The target is adenosylcobinamide kinase from Aerococcus.

Target sequence: MGKIILISGAAKSGKTQLAEEMALASSAKRLCYIATQANQHTDQEMQRRILAHQAKRSERFDTVERFKDLPGWIASQSYDGYLLDCVTLWLTNLFFAYLEKQGTAAEAFDQKIANLKAEEIRAISDYFQQEVADLLLAAQETSASLWLVTNETGWGVTPPSQLGRLFVDFYGQVNQQLAAASDEVYLAIMGLKNR

Starting nanobody, numbered sequentially along its chain: DVQLVESGGGLVQPGGSLRLSCAASGFTVSSYEMSWFRQAPGKEREFIGAIVPGNNLQYYAVSEKGRFTISRDNSKNTLYLQMNSLRPEDTAVYYCAAAEKPDFSDSAGAWDYWGQGTLVTVSS

The two are predicted to dock like this:
């Protein structure tokens, strides 16, 4: 039976490295690293980071770039475990895809977000929570372990944009859902060595 | 002959700080995964955090939220736990543990070697 492990931390906390090391130390033989970056929005530095991760991975990891329909995709696969890097970007990309499906052009995202009504915000929150529930079920039904990498919610920074402020609430709700469903929950910190 | 000996426990007031030490012998502290656990009266051993062998990557139970910090000093072959903002609920026997092969687990059963523990009492 697979486990669900949630690892949170700040940028450069080592959270992805920790998740990779945990997965490699586990009994899972075939692993999949899921990069949730949307290709059309990847800058050159992000692409270099993705390639560097691929170069460091053990042969036990395949790498895919995907954010759409992760529950359905996982249900169709036979990996022993998945490393999702990261939940924050997964939900961000799902949100943009949701707006595009509703007919909002990319140049109008800021205006649409500013004008979201309470019932629309609730519907988006329900959608995210359902996607998370479906992801967890897909891992359970395939007996796969799931290492979820996410940003620490409430890390003392007020987002500067309307999108960022909206997402503080959504990420908080999702992180609570994930923590409640996870078998193990950790905070990753990259410590500085004393001399 | 792997041995772990904790020290530095004692009585401390709420809001205070304490640093625990775990002197290791029979192995090099940087080559094993090392951790701290605690056990309050009537409760199971509870994972606090661990440090990964060969680097400074650490992971903690979320409940600690930055009050506790693990470090090691290779020249003294010693693991430390710095505890800040102590509360009465932190009263427990504190144990260090080591695993020859990292398992990255908060389960007490995943750790091969244990110290005898050092008592920390937080009370007014």
């Amino acid at each position: 039976m697979g486990k669900i492990i949630l690892i949170s931390g700040a940028a450069k906390s080592g959270k992805t490295q920790l998740a990779e090391e945990m997965a490699l130390a586990s009994s899972a033989k075939r692993l999949c690293y899921i990069a949730t970056q949307a290709n059309q929005h990847t800058d050159q530095e992000m692409q270099r980071r993705i390639l560097a991760h691929q170069a460091k991975r053990s042969e036990r990891f395949d790498t895919v770039e995907r954010f759409k329909d992760l529950p359905g995709w996982i249900a169709s696969q036979s990996y022993d475990g998945y490393l999702l890097d990261c939940v924050t970007l997964w939900l961000t990309n799902l949100f943009f895809a949701y707006l595009e499906k509703q007919g909002t052009a990319a140049e109008a995202f800021d205006q649409k977000i500013a004008n979201l009504k309470a019932e629309e915000i609730r519907a988006i929150s329900d959608y995210f929570q359902q996607e998370v529930a479906d992801l967890l079920l897909a891992a359970q039904e395939t007996s796969a372990s799931l290492w979820l990498v996410t940003n620490e919610t409430g890390w003392g920074v007020t987002p500067p944009s309307q999108l960022g402020r909206l997402f503080v609430d959504f990420y908080g709700q999702v992180n609570q859902q994930l923590a409640a469903a996870s078998d193990e929950v950790y905070l990753a910190i990259m410590g500085l060595k004393n001399r | 002959d792997v041995q772990l000996v904790e020290s530095g426990g004692g009585l401390v007031q709420p809001g205070g700080s304490l640093r625990l030490s775990c002197a290791a012998s029979g192995f090099t502290v940087s080559s094993y995964e090392m951790s701290w656990f605690r056990q309050a009266p009537g409760k199971e051993r509870e994972f606090i955090g661990a440090i990964v062998p060969g680097n400074n990557l650490q992971y903690y139970a979320v409940s600690e939220k930055g009050r506790f910090t693990i470090s090691r000093d290779n020249s003294k072959n010693t693991l430390y736990l710095q505890m800040n903002s102590l509360r009465p609920e932190d009263t427990a026997v504190y144990y260090c543990a080591a695993a020859e092969k990292p398992d990255f687990s908060d389960s007490a059963g995943a750790w091969d070697y244990w110290g005898q523990g050092t008592l920390v009492t937080v009370s007014s």

All structures here are modeled, so every effect on binding is a prediction, not a measurement.

## Variant 1: p.Asp106Gly

The p.Asp106Gly variant, altered in CDR3, is predicted to bind the target better than the starting nanobody. Binder Asp106 rests against target Tyr186 but places its negative charge near target Glu184. Glycine gives up that packing and keeps the backbone hydrogen bond to Tyr186, so relief of charge repulsion probably contributes. This variant becomes the reference, the best design so far, on which further changes are made.

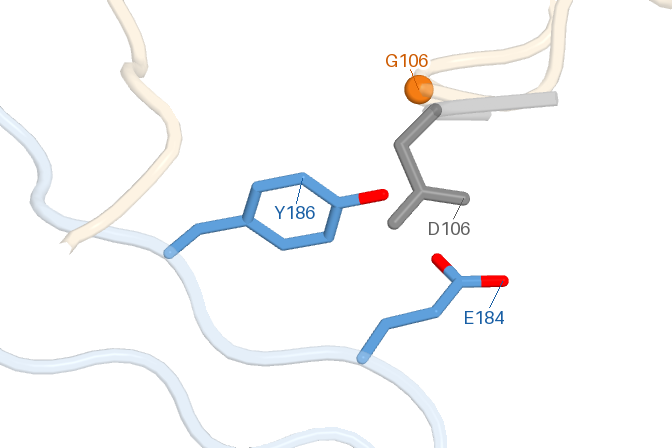
Binder p.Asp106Gly is shown with target Glu184 and Tyr186, with the old residue gray, the new one orange and the target blue. The close-ups each come from a single predicted structure, whose polar contacts are dashed; the text counts only contacts that most of the models share.

## Variant 2: p.Leu57Phe

In the model, the p.Leu57Phe variant seems to bind far less strongly than the reference. Leu57, in CDR2, nestles among target Gly14, Gln17, Leu18 and Met190. With phenylalanine, the nanobody cannot be placed reliably, perhaps because the rigid ring is too large for this space. Leucine stays.

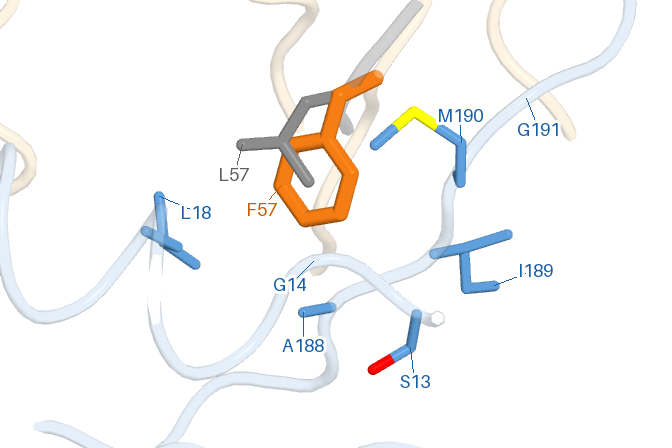
Binder p.Leu57Phe is overlaid on the reference pose near target Gly14, Leu18 and Met190.

## Variant 3: p.Phe104Tyr

The predicted effect of p.Phe104Tyr on binding is favorable. Either ring at this CDR3 position lies against the target helix at Glu21, Met22 and Ala25. Elsewhere, binder Lys65 gains a salt bridge to target Glu152. The added hydroxyl may suit the partly polar helix surface, although it makes no identified hydrogen bond. The reference now carries Tyr104 and Gly106.

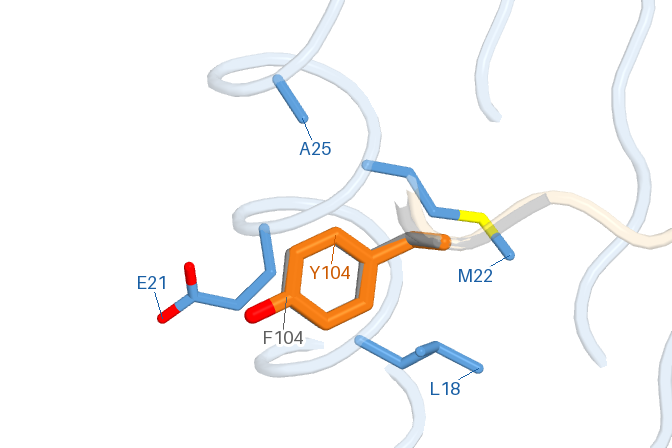
Binder p.Phe104Tyr is shown with target Leu18, Glu21, Met22 and Ala25.

## Variant 4: p.Asn56Ile

The p.Asn56Ile variant's computed affinity appears lower than that of the reference. Asn56, in CDR2, touches target Gly191 and shares a backbone hydrogen bond with it. Isoleucine preserves both interactions and also reaches target Met190, so lost contacts do not explain the decline. Its branching close to the backbone may suit this loop poorly. Asparagine stays.

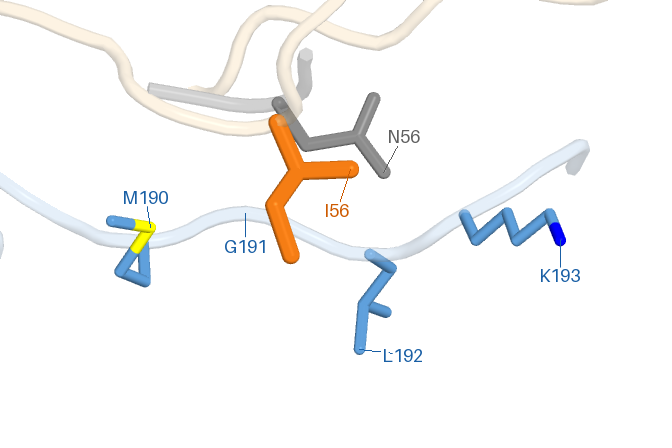
Binder p.Asn56Ile is shown with target Met190, Gly191, Leu192 and Lys193.

## Variant 5: p.Tyr59Leu

The p.Tyr59Leu variant is predicted to bind much worse than the reference. Tyr59, in CDR2, spans target Leu18 and Met22 on the helix and Tyr186 on a strand. Leucine still meets Leu18 and Tyr186 but misses Met22. Hydrophobic character alone seems insufficient without the reach and flat face of the ring, and tyrosine is retained.

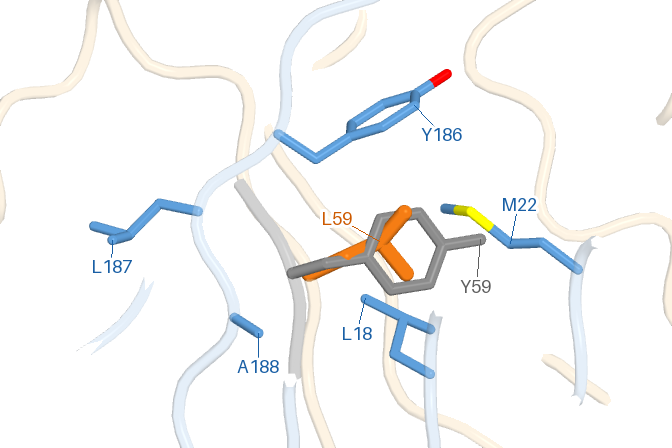
Binder p.Tyr59Leu is shown with target Leu18, Met22 and Tyr186.

## Variant 6: p.Leu57Phe with Tyr104

Made in the reference that now contains Tyr104, p.Leu57Phe seems to weaken predicted binding greatly. The fit of binder Leu57 against target Gly14, Gln17, Leu18 and Met190 again gives way to an uncertain complex. The same result in both backgrounds suggests a local problem of shape, and the change is dropped.

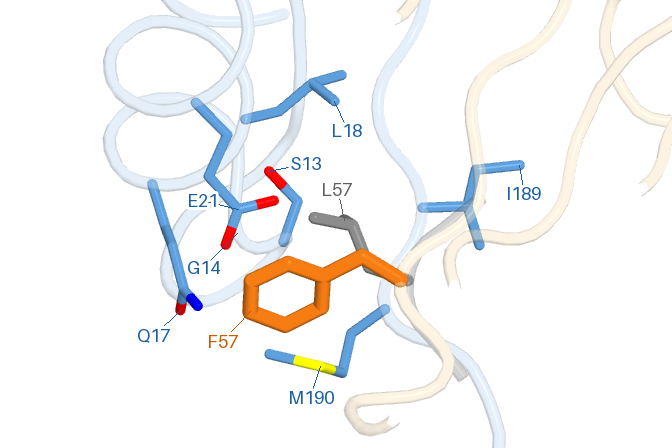
Binder p.Leu57Phe is shown with target Gly14, Gln17, Leu18 and Met190.

## Variant 7: p.Gln58Ala

The modeled effect of p.Gln58Ala on binding is detrimental. This CDR2 residue pairs with target Ile189 through a backbone hydrogen bond, which alanine also makes. The contacts therefore leave the loss unexplained, though glutamine may help support the local conformation. The reference keeps Gln58.

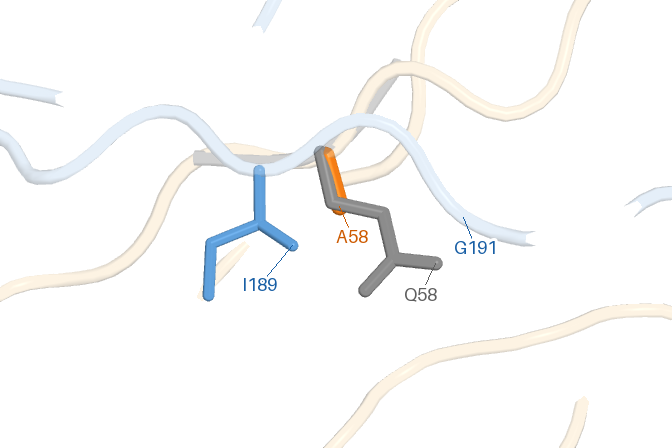
Binder p.Gln58Ala is shown with target Ile189 and Gly191.

## Variant 8: p.Tyr59Ile

The p.Tyr59Ile variant is expected to bind far worse than the reference. Where binder Tyr59 bridges target Leu18, Met22 and Tyr186, isoleucine yields no dependable model of the complex. Like leucine, it is probably too short to cover both helix and strand, and it is set aside.

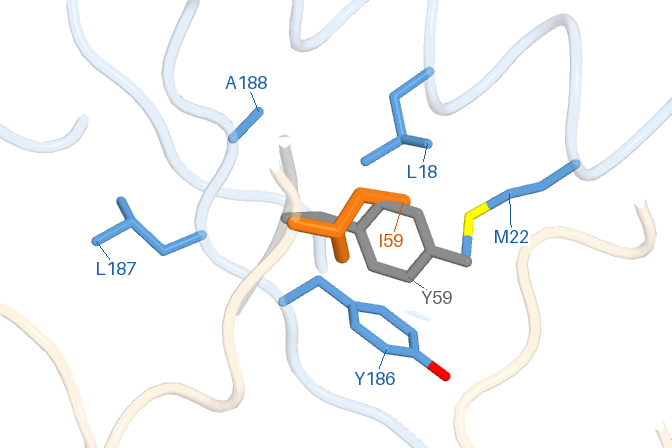
Binder p.Tyr59Ile is shown with target Leu18, Met22 and Tyr186.

## Variant 9: p.Gly106Met

The p.Gly106Met variant's predicted affinity is much lower than that of the reference. Methionine leans on target Glu184 and Tyr186, but glycine's backbone hydrogen bond to Tyr186 disappears, as does the salt bridge from binder Lys65 to target Glu152. Since methionine is uncharged, glycine's advantage probably also involves its small size or backbone freedom. Gly106 stays.

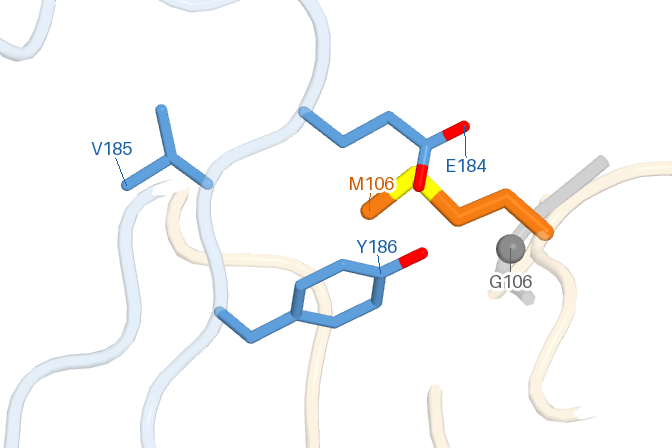
Binder p.Gly106Met is shown with target Glu184, Val185 and Tyr186.

## Variant 10: p.Tyr104Asn

The p.Tyr104Asn variant is predicted to bind much worse than the reference. Binder Tyr104 covers target Glu21, Met22 and Ala25, whereas asparagine leaves the binding arrangement unresolved. A short amide offers polarity but presumably cannot replace the ring's broad packing surface, so tyrosine remains.

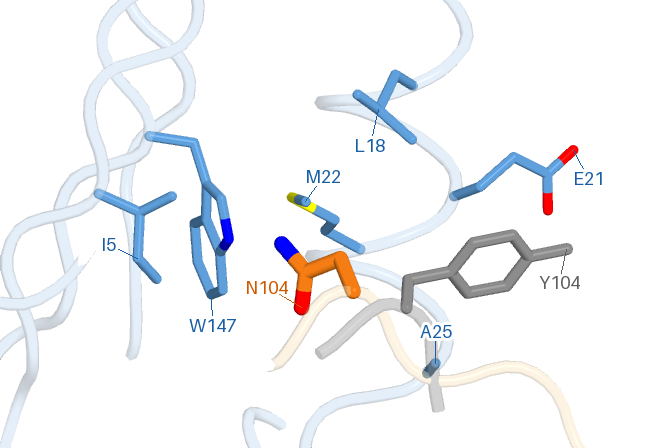
Binder p.Tyr104Asn is overlaid on the reference pose near target Leu18, Glu21, Met22 and Ala25.

## Variant 11: p.Tyr104Val

It seems from the model that the p.Tyr104Val variant binds far less strongly than the reference. No trustworthy placement emerges to replace the ring's contacts with target Glu21, Met22 and Ala25. Smaller residues, both polar and nonpolar, fare badly here, which points to a need for an aromatic ring. Tyr104 is kept.

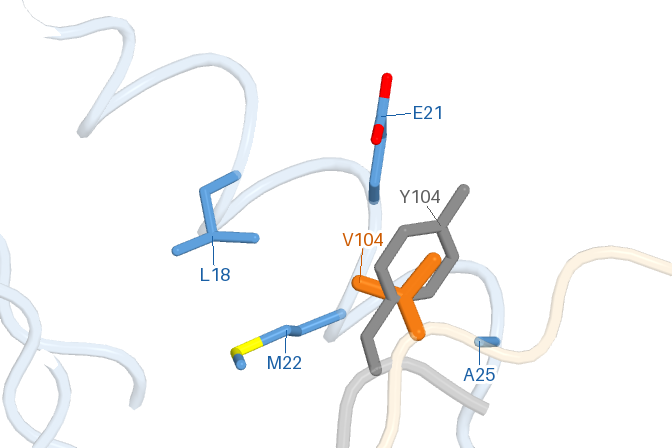
Binder p.Tyr104Val is shown with target Leu18, Glu21, Met22 and Ala25.

## Variant 12: p.Asn56Leu

The predicted effect of p.Asn56Leu on binding is about neutral. Leucine keeps asparagine's backbone hydrogen bond and packing with target Gly191 and extends to target Leu192 and Lys193, without evident benefit. Because leucine is tolerated and isoleucine is less so, shape probably matters more than polarity here. The reference retains Asn56.

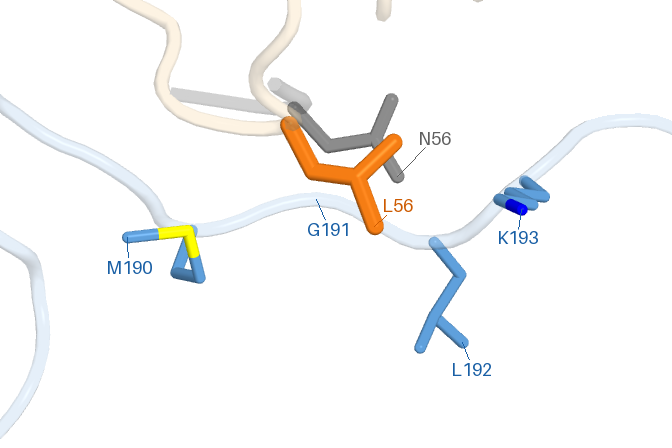
Binder p.Asn56Leu is shown with target Gly191, Leu192 and Lys193.

## Variant 13: p.Ser105Met

The p.Ser105Met variant's computed affinity appears lower than that of the reference. Ser105, in CDR3, only grazes target Glu184 and Tyr186, and methionine makes similarly faint contact with target Lys3 and Tyr186. Binder Lys65 loses its salt bridge to target Glu152, so the cost may be indirect. Serine stays.

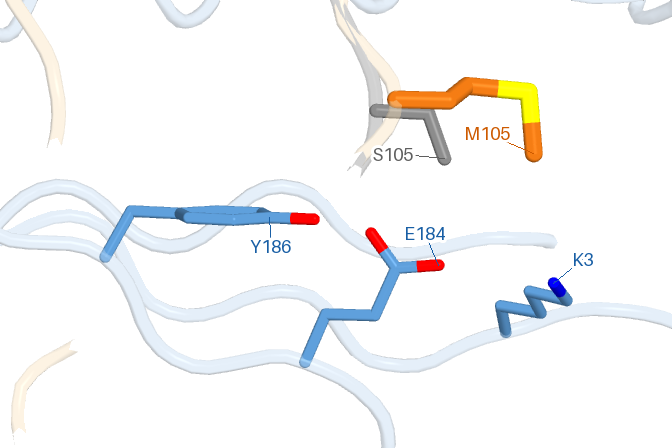
Binder p.Ser105Met is shown with target Lys3, Glu184 and Tyr186.

## Variant 14: p.Asn55His

The p.Asn55His variant is predicted to bind far worse than the reference. Both residues at this CDR2 position merely brush target Gln17, yet with histidine the nanobody sits differently on the target. The local contacts do not account for this; asparagine may help shape the loop. Asn55 is retained.

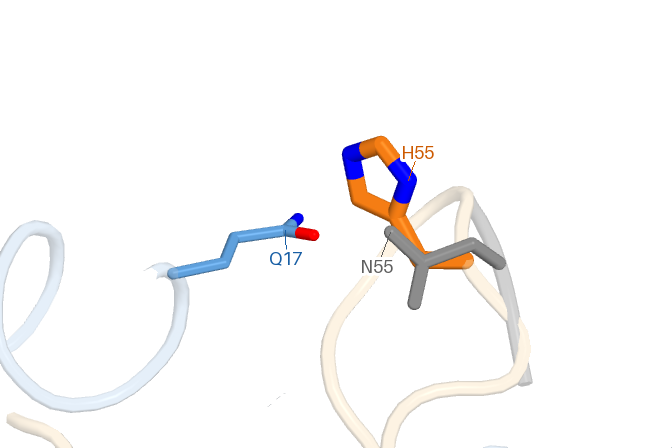
Binder p.Asn55His is shown with target Gln17.

## Variant 15: p.Ser105Tyr

In the model, the p.Ser105Tyr variant seems to bind much less strongly than the reference. Serine lies at the fringe of target Glu184 and Tyr186, but the new tyrosine settles on target Met22. Binder Tyr104 leaves target Glu21, Met22 and Ala25 for target Lys3. The neighboring rings apparently compete for the helix, and the change is dropped.

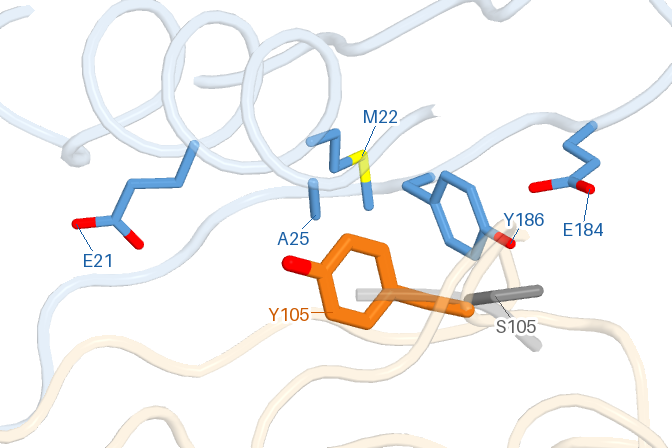
Binder p.Ser105Tyr is shown with target Glu21, Met22, Ala25, Glu184 and Tyr186.

## Variant 16: p.Tyr59Asp

The computed effect of p.Tyr59Asp on binding is strongly detrimental. The ring that contacts target Leu18, Met22 and Tyr186 is gone, and the nanobody's position becomes uncertain. Aspartate probably adds the cost of burying a charge to the poor reach of the other replacements. The reference keeps Tyr59.

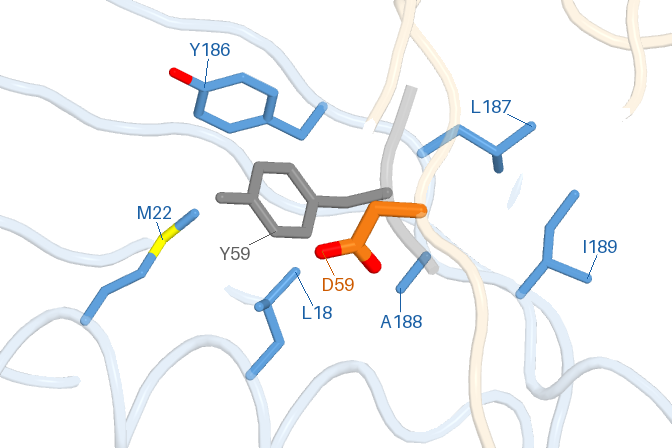
Binder p.Tyr59Asp is overlaid on the reference pose near target Leu18, Met22 and Tyr186.

## Variant 17: p.Asp103Pro

The p.Asp103Pro variant's predicted affinity is higher than that of the reference. Either residue at this CDR3 position has only marginal contact with target Ala25. However, binder Tyr104 now also reaches target Leu18, while binder Val62 loses contact with target Tyr186. Proline restricts the backbone and may hold the adjacent ring in a better position. Pro103 joins the reference.

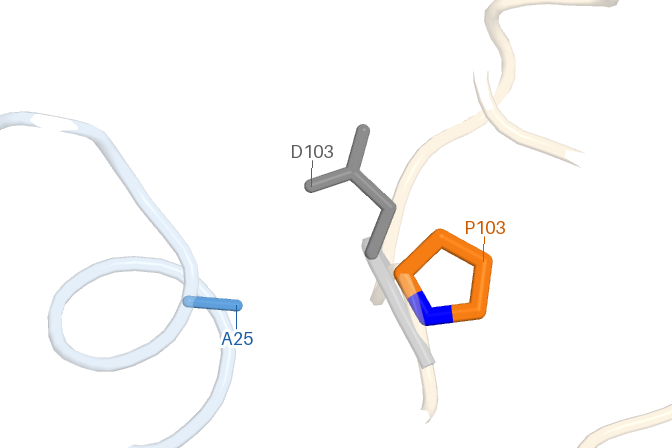
Binder p.Asp103Pro is shown with target Ala25.

## Variant 18: p.Ser105Lys

The p.Ser105Lys variant is predicted to bind about as well as the reference. Binder Ser105 now only skims target Tyr186. Lysine also approaches target Glu184, but forms no salt bridge despite the opposite charges. Its flexible, charged side chain may remain mostly in solvent. Serine stays.

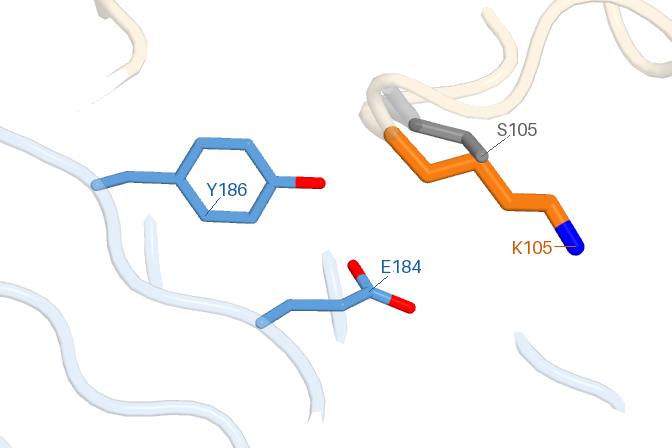
Binder p.Ser105Lys is shown with target Glu184 and Tyr186.

## The overall best design

The best design combines p.Asp103Pro, p.Phe104Tyr and p.Asp106Gly. It is predicted to bind far better than the starting nanobody, and its interface is modeled with confidence.

Final sequence: DVQLVESGGGLVQPGGSLRLSCAASGFTVSSYEMSWFRQAPGKEREFIGAIVPGNNLQYYAVSEKGRFTISRDNSKNTLYLQMNSLRPEDTAVYYCAAAEKPPYSGSAGAWDYWGQGTLVTVSS

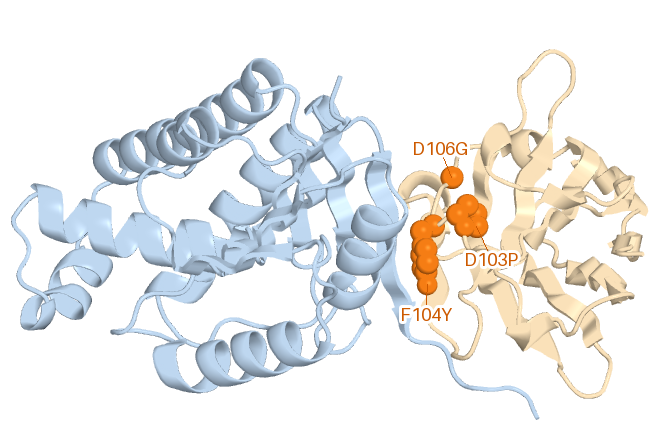
The final complex shows the target in pale blue and the binder in pale orange, with side chains that differ from the start as orange spheres.

The predictions favor a binder that pairs with the target's backbone while covering the nearby helix. Binder Asn56, Gln58 and Tyr60 make backbone hydrogen bonds to target Gly191, Ile189 and Leu187, respectively, and framework Phe47 rests on target Tyr186. The preferred packing residues are a leucine at binder position 57, beside target Leu18 and Met190, a tyrosine at 59 to span helix and strand, and an aromatic ring at 104, preferably tyrosine, along the helix. Around that ring, the models favor proline at 103, a polar serine or lysine at 105, and glycine at 106.

The same predictions argue against phenylalanine at binder position 57, smaller nonaromatic residues at 59 or 104, methionine or tyrosine at 105, and negative charge or bulk at 106. They also disfavor histidine at 55, isoleucine at 56 and alanine at 58, where side-chain identity matters even though the direct contacts survive.